Side-chain edits in a nanobody against ribonuclease VapC9

The target is ribonuclease VapC9 from Euryarchaeota: MATDRDGCADRVSILLDANALMIPFQFRVDLFEELRNLIGAYEPLILTEVIQELRGLSRGRGKGGSAARSALLLADRCLETGSGYSDGTVDEKILRFAGEHGCMVCTNDRDLRDSLLSRGIPVITLMQQKKLGILRR

The starting nanobody, numbered sequentially rather than by an antibody scheme: QVQLQESGGGLVQAGGSLRLSCAASGYTFSELFMGWYRQAPGKEREFVAAIGRGGSTNYADSVKGRFTISRDNAKNTVYLQMNSLKPEDTAVYYCAAILIRGGIVRRYWGQGTQVTVSS

Backbone model:
Amino acid sequence: MATDRDGCADRVSILLDANALMIPFQFRVDLFEELRNLIGAYEPLILTEVIQELRGLSRGRGKGGSAARSALLLADRCLETGSGYSDGTVDEKILRFAGEHGCMVCTNDRDLRDSLLSRGIPVITLMQQKKLGILRR
Amino acid sequence: QVQLQESGGGLVQAGGSLRLSCAASGYTFSELFMGWYRQAPGKEREFVAAIGRGGSTNYADSVKGRFTISRDNAKNTVYLQMNSLKPEDTAVYYCAAILIRGGIVRRYWGQGTQVTVSS
């Protein structure tokens, strides 16, 4: 029992933003299964700041609120951590955290994607509304 | 290589309190993300609380307001203060250390400490 995880292989760190966690609701894609198929053994990470953003959105009505509430349930499957940064937008905290720790980032946000790629950070994004893919520069 | 030893578990009546400790060695403690997980009989191990390198904290909804995680980097120790305990808090509590370096997450577990809450 206590030894089953001690011999575990290293897991690739994948940092998820809010819109990535909304993918299963919006596009009928099993996000975590698709990540496993694409990457293999991985650890999904989420910043506390992203969860706070999702909680704000989850109080809304309509499809946006419903997507955020669904995303919060999926966030329970992620390793949650604070960014360590007190200043800046959520996106800026994602950029700095991913750079500091060498994370890949999963996001469908075009502006965040372009910022990540410009810094040499690999991005996992939904392609053609069907399948995850890795973008690199 | 990271070694974790939990202590402070035991039997307590509902409404009571316990403080768990987890001593870490084998790596620079201040660089570790630390957390507590628990596993009740017949259930999957579940997240309880975590504390980041800079002291930011997060909690499972079921324990918010009742449990407090803290760390003392001088003593290489993480703590879980558990107040207003309920029978459903009965579980083996595991300390976890998480290292994120170079795009890789490595997780280390302690042996666990039993917490039993009687009604």

All structures and outcomes here are predictions, with no affinity measurements behind them.

1. The edit R107A ranks lower than the starting design. Arg107, in the binder's CDR3 loop, forms a salt bridge with the target's Glu43. Alanine has neither the charge nor the reach to do this, and the variant cannot be placed on the target reliably. Loss of the charge pair is the likely cause. The starting design remains the current lead.

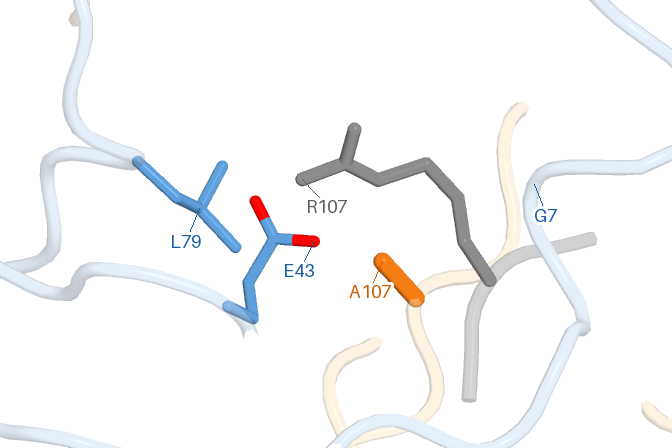
R107A beside target Gly7, Glu43 and Leu79, with the old side chain in gray, the new one in orange and target residues in blue. Throughout, dashed lines are the polar contacts of just the one model drawn; a bond that most other predictions lack is treated as absent in the text.

2. With I104A, also in CDR3, the variant ranks far lower than the current lead. The binder's Ile104 rests against target Asp10 and Val12, whereas the alanine variant has no dependable binding geometry. Trimming a branched hydrocarbon to a methyl group probably removes packing that seats the loop. Ile104 stays.

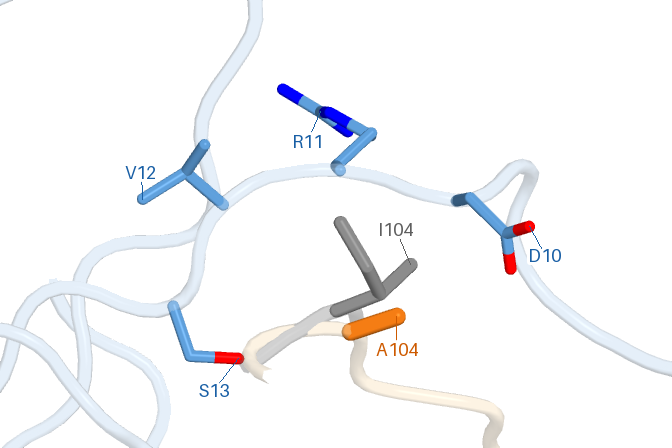
I104A with target Asp10, Arg11, Val12 and Ser13.

3. The CDR3 edit V105T outperforms the current lead in silico. Val105 makes a backbone-to-backbone hydrogen bond with target Arg11 and lies against Ser13 and Glu43. Threonine keeps the Arg11 and Glu43 contacts and adds hydrogen bonds to Ser13. The backbone of binder Ile104 now also bonds to that serine, while framework Trp109 loses contact with target Arg5. Threonine is shaped like valine with a hydroxyl replacing a methyl, so it plausibly satisfies a polar neighbor without disturbing the fit. This variant becomes the current lead.

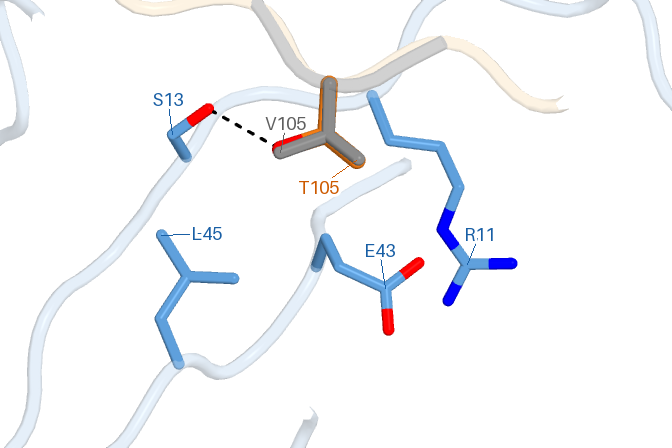
V105T among target Arg11, Ser13, Glu43 and Leu45.

4. Introducing I100Q into CDR3 gives a variant that ranks far lower. In the current lead, Ile100 sits against target Leu45 and His101; with glutamine, no convincing complex emerges. An amide is costly to bury without hydrogen-bond partners, which suggests that this patch prefers a nonpolar side chain. The edit is dropped.

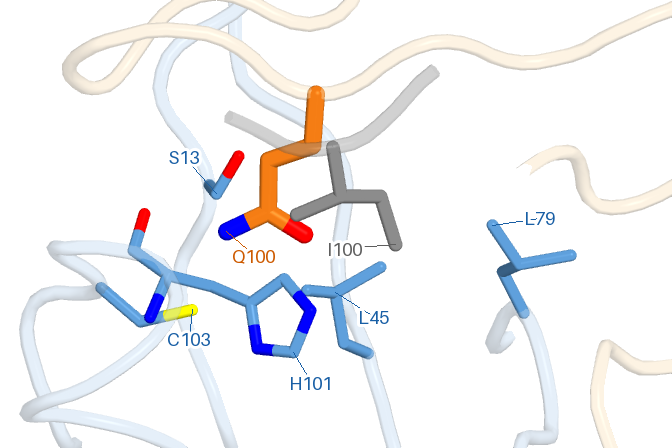
I100Q, with the variant laid onto the earlier design's pose, near target Leu45, Leu79 and His101.

5. Together, I104F and R107E underperform the current lead in silico. Binder Ile104 contacts target Asp10, Val12 and Ser13, while Arg107 pairs with target Glu43 and shares a backbone hydrogen bond with Gly7. The variant's placement is too uncertain to assign new contacts. Either the bulky ring or the reversed charge could be responsible, and neither is kept.

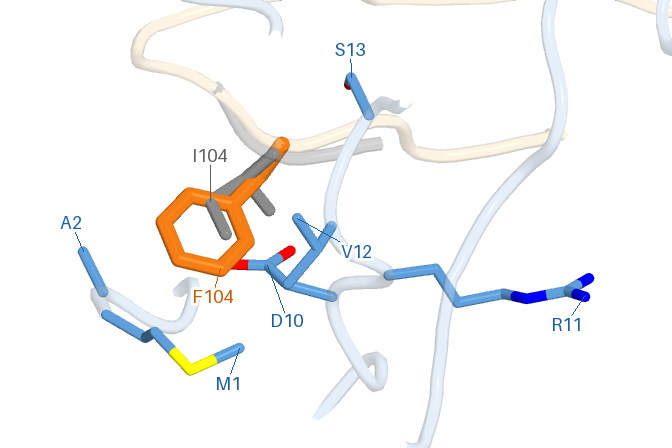
I104F alongside target Asp10, Arg11, Val12 and Ser13.

6. On its own, R107E ranks lower than the current lead. The salt bridge to target Glu43 gives way to two negative side chains close together. Along with the alanine result, this suggests that the binder benefits from a positive charge here. It also means that the previous variant's decline need not come from phenylalanine. Arg107 is retained.

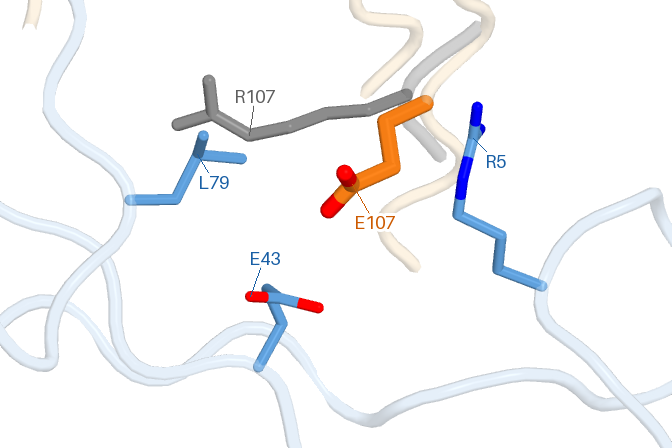
R107E, with the old binder laid onto the new pose, near target Arg5, Glu43 and Leu79.

7. The variant carrying R101Q ranks about level with the current lead. Arginine at this CDR3 position only grazes target His101, and glutamine does the same. Its charge seems to matter little, so sitting in a binding loop does not by itself make a side chain important. The edit is not carried forward.

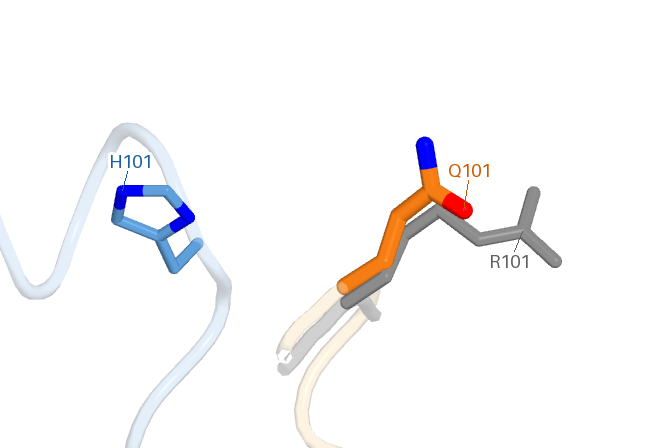
R101Q next to target His101.

8. Combining F33L in CDR1 with G54K in CDR2 yields a variant that ranks higher. Leu33, like the phenylalanine in the current lead, makes only marginal contact with target Thr81. Gly54 has no stable partner, but Lys54 reaches target Gly84. That added contact may help, although the two edits cannot be credited separately. Both enter the current lead.

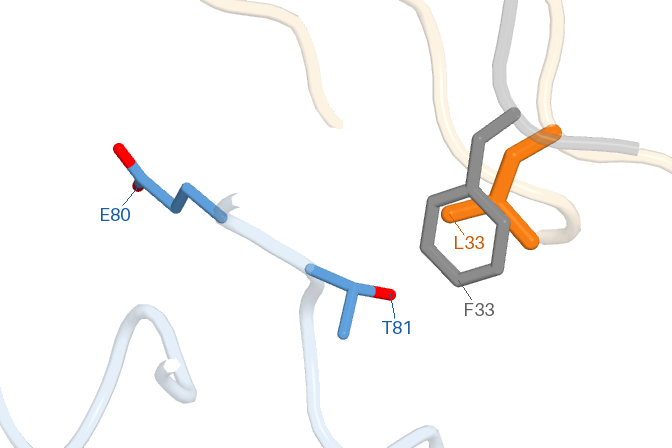
F33L beside target Glu80 and Thr81.

9. The CDR3 pair T105V and R106K underperforms in silico. Returning to valine removes the hydrogen bonds that binder residues 104 and 105 make with target Ser13. Lys106 still touches target Asp10 but lacks arginine's salt bridge. Since T105V undoes an earlier gain, it probably contributes, while the cost of the shorter lysine remains unresolved. The current lead is unchanged.

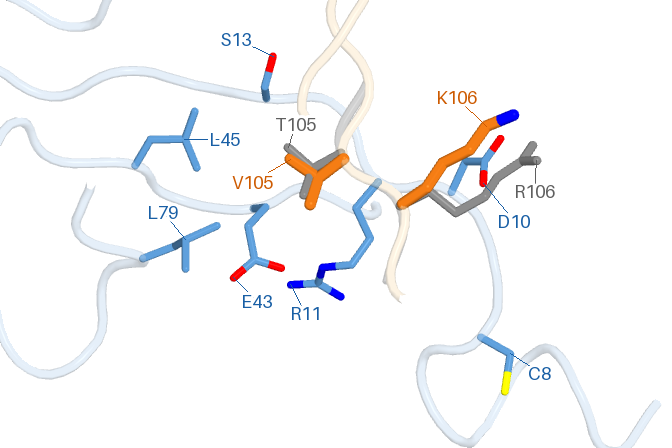
T105V and R106K with target Asp10, Arg11, Ser13 and Glu43.

10. With T105L, the design ranks lower than the current lead. Leucine keeps the backbone bond to target Arg11 and touches Ser13, Glu43 and Leu45, but binder residues 104 and 105 no longer hydrogen-bond to Ser13. The binder also shifts: its Leu33 meets target Phe97 and its Tyr37 meets Leu79 and Glu80, while its Ile100 leaves Leu45 and its Gly102 loses a backbone bond to His101. The new contacts apparently cannot replace the small polar residue's fit, and Thr105 stays.

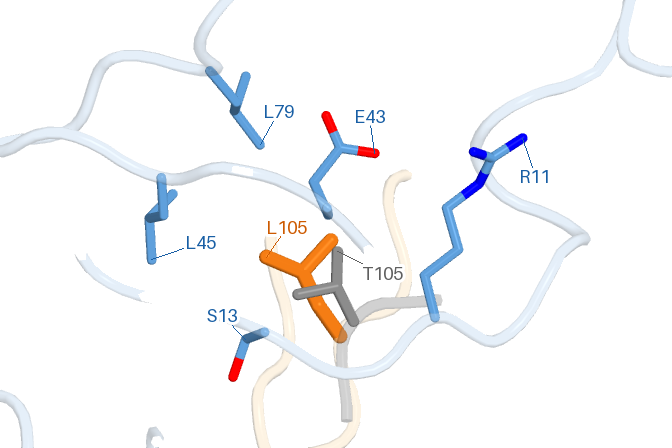
T105L among target Arg11, Ser13, Glu43, Leu45 and Leu79.

11. The edit G103T underperforms the current lead by a wide margin in silico. Gly103 in CDR3 hydrogen-bonds to the backbones of target Ser13 and His101, and the threonine variant finds no reliable docking arrangement. Glycine allows close approach and unusual backbone angles, either of which a branched side chain could prevent. Glycine is kept.

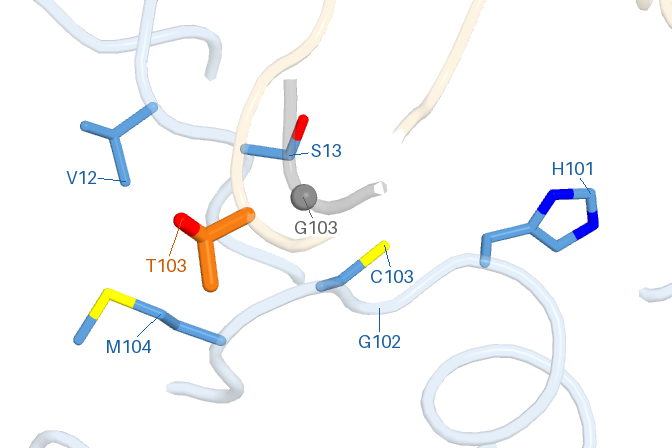
G103T near target Val12, Ser13, His101 and Cys103.

12. Making R106Y in CDR3 leaves the variant ranked lower. Arginine's salt bridge with target Asp10 is replaced by a tyrosine that merely brushes Ala9 and Asp10. Binder Ile104 gains contact with target Arg11, but this apparently does not offset the missing charge pair. The current lead keeps Arg106.

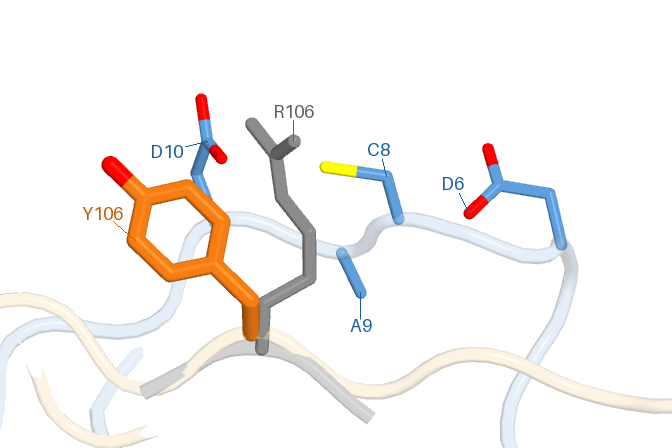
R106Y with target Asp6, Cys8, Ala9 and Asp10.

13. In CDR2, N58H ranks lower than the current lead. Asn58 has only a glancing contact with target Glu80, whereas histidine settles against Thr48 and Gly82 as the binder moves. Binder Phe47, Asp61 and Ile100 gain contacts with target Glu80, Arg55 and Phe97, respectively, but binder Arg53 loses its hydrogen bond to target His101. The rearrangement may cost more than it gains, and the edit is set aside.

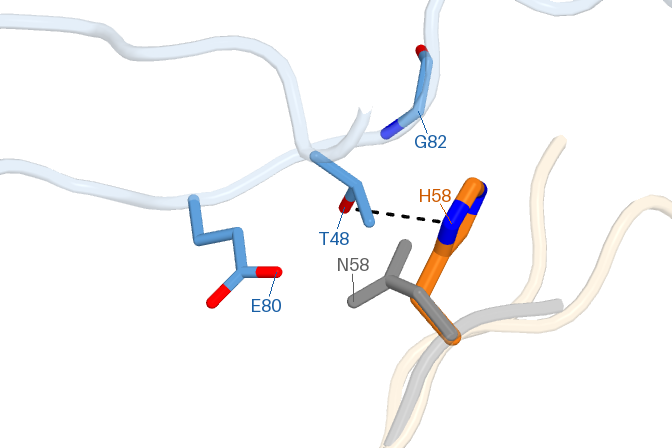
N58H, with the old binder laid onto the new pose, near target Thr48, Glu80 and Gly82.

14. At the same position, N58K outperforms the current lead in silico. Lysine, like asparagine, hardly touches target Glu80. Elsewhere, binder Arg45 and Arg107 come near the like charges of target Arg5 and Arg11, respectively. These contacts do not explain the gain, though longer-range attraction to Glu80 is possible. The variant becomes the current lead.

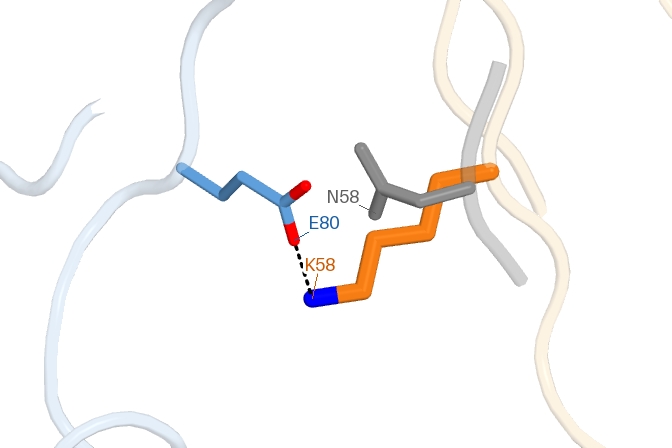
N58K beside target Glu80.

15. A variant with R53S in CDR2 and T105M in CDR3 ranks far lower. Arg53 lightly touches target Ser83, Gly84, Phe97 and His101, while serine has no lasting contact. Met105 keeps its backbone bonds and lies against target Glu43 and Leu79, but lacks threonine's side-chain bond to Ser13. Binder Gly103 and Ile104 also lose hydrogen bonding to that serine, although Lys54 gains contact with target Gly84. Disruption around Ser13 is a plausible cause, but R53S may share the responsibility. Neither edit is kept.

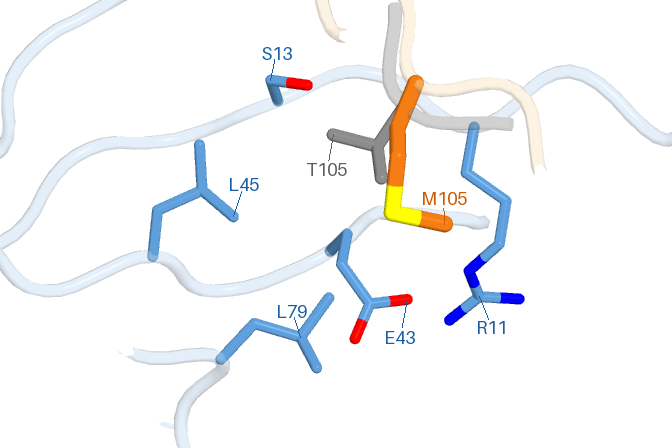
T105M among target Arg11, Ser13, Glu43, Leu45 and Leu79.

16. Pairing G103Y with T105D produces a variant that ranks far below the current lead. Binder Gly103 and Thr105 hydrogen-bond to target Arg11, Ser13 and His101 between them, and no trustworthy complex is predicted after the edits. Tyrosine may crowd the glycine site, and aspartate may repel target Glu43, but their effects cannot be separated. Both are discarded.

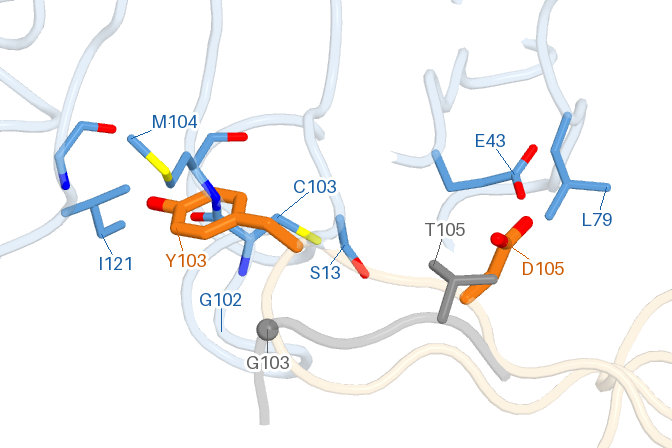
G103Y and T105D, with the variant laid onto the earlier design's pose, near target Ser13, Glu43, Gly102 and Cys103.

17. The edit I100Q, now made in a current lead carrying Leu33, Lys54 and Lys58, again ranks far lower. Binder Ile100 still rests on target Leu45 and His101, and glutamine again leaves the binding mode unresolved. The gains elsewhere do not appear to relax the preference for nonpolar packing here, so isoleucine stays.

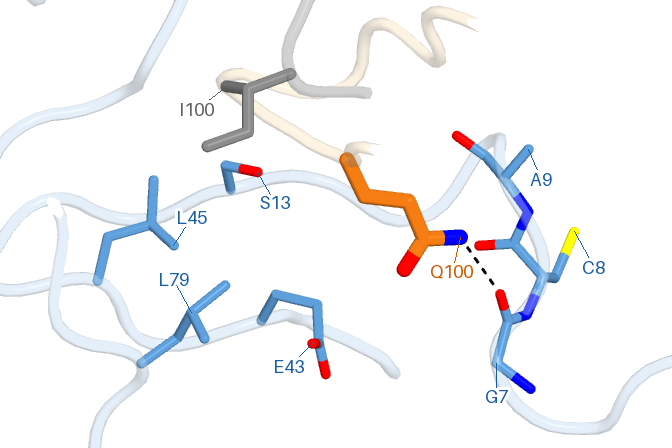
I100Q with target Ser13, Glu43, Leu45 and Leu79.

The best design overall is variant 14, which carries F33L, G54K, N58K and V105T. It ranks far higher than the starting design, and its interface is predicted with moderate confidence.

Its sequence is: QVQLQESGGGLVQAGGSLRLSCAASGYTFSELLMGWYRQAPGKEREFVAAIGRKGSTKYADSVKGRFTISRDNAKNTVYLQMNSLKPEDTAVYYCAAILIRGGITRRYWGQGTQVTVSS

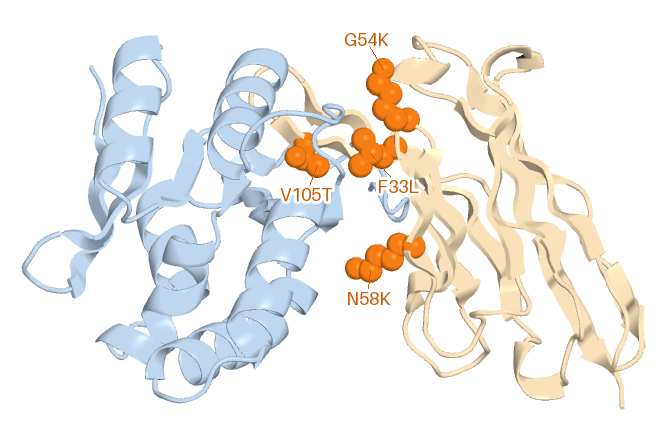
The whole final complex, with the target in pale blue, the binder in pale orange and the side chains that differ from the start as orange spheres.

The predictions favor a binder whose CDR3 hydrogen-bonds along the target strand from Arg11 to Ser13. On the binder, they favor glycine at 103 for close backbone contact and threonine at 105 for a compact hydroxyl beside target Ser13. Nonpolar bulk flanks the glycine, with Ile100 against target Leu45 and His101, and Ile104 against target Asp10. Binder Arg106 and Arg107 supply positive partners for target Asp10 and Glu43. Outside CDR3, Lys58 and the combination of Leu33 with Lys54 are favored for less certain reasons.

The predictions argue against glutamine at binder position 100, added bulk at 103, truncation at 104, hydrophobic replacements at 105 and loss of positive charge at 106 or 107. They also disfavor edits such as N58H and T105L, which gain contacts while shifting the binder and giving up existing hydrogen bonds.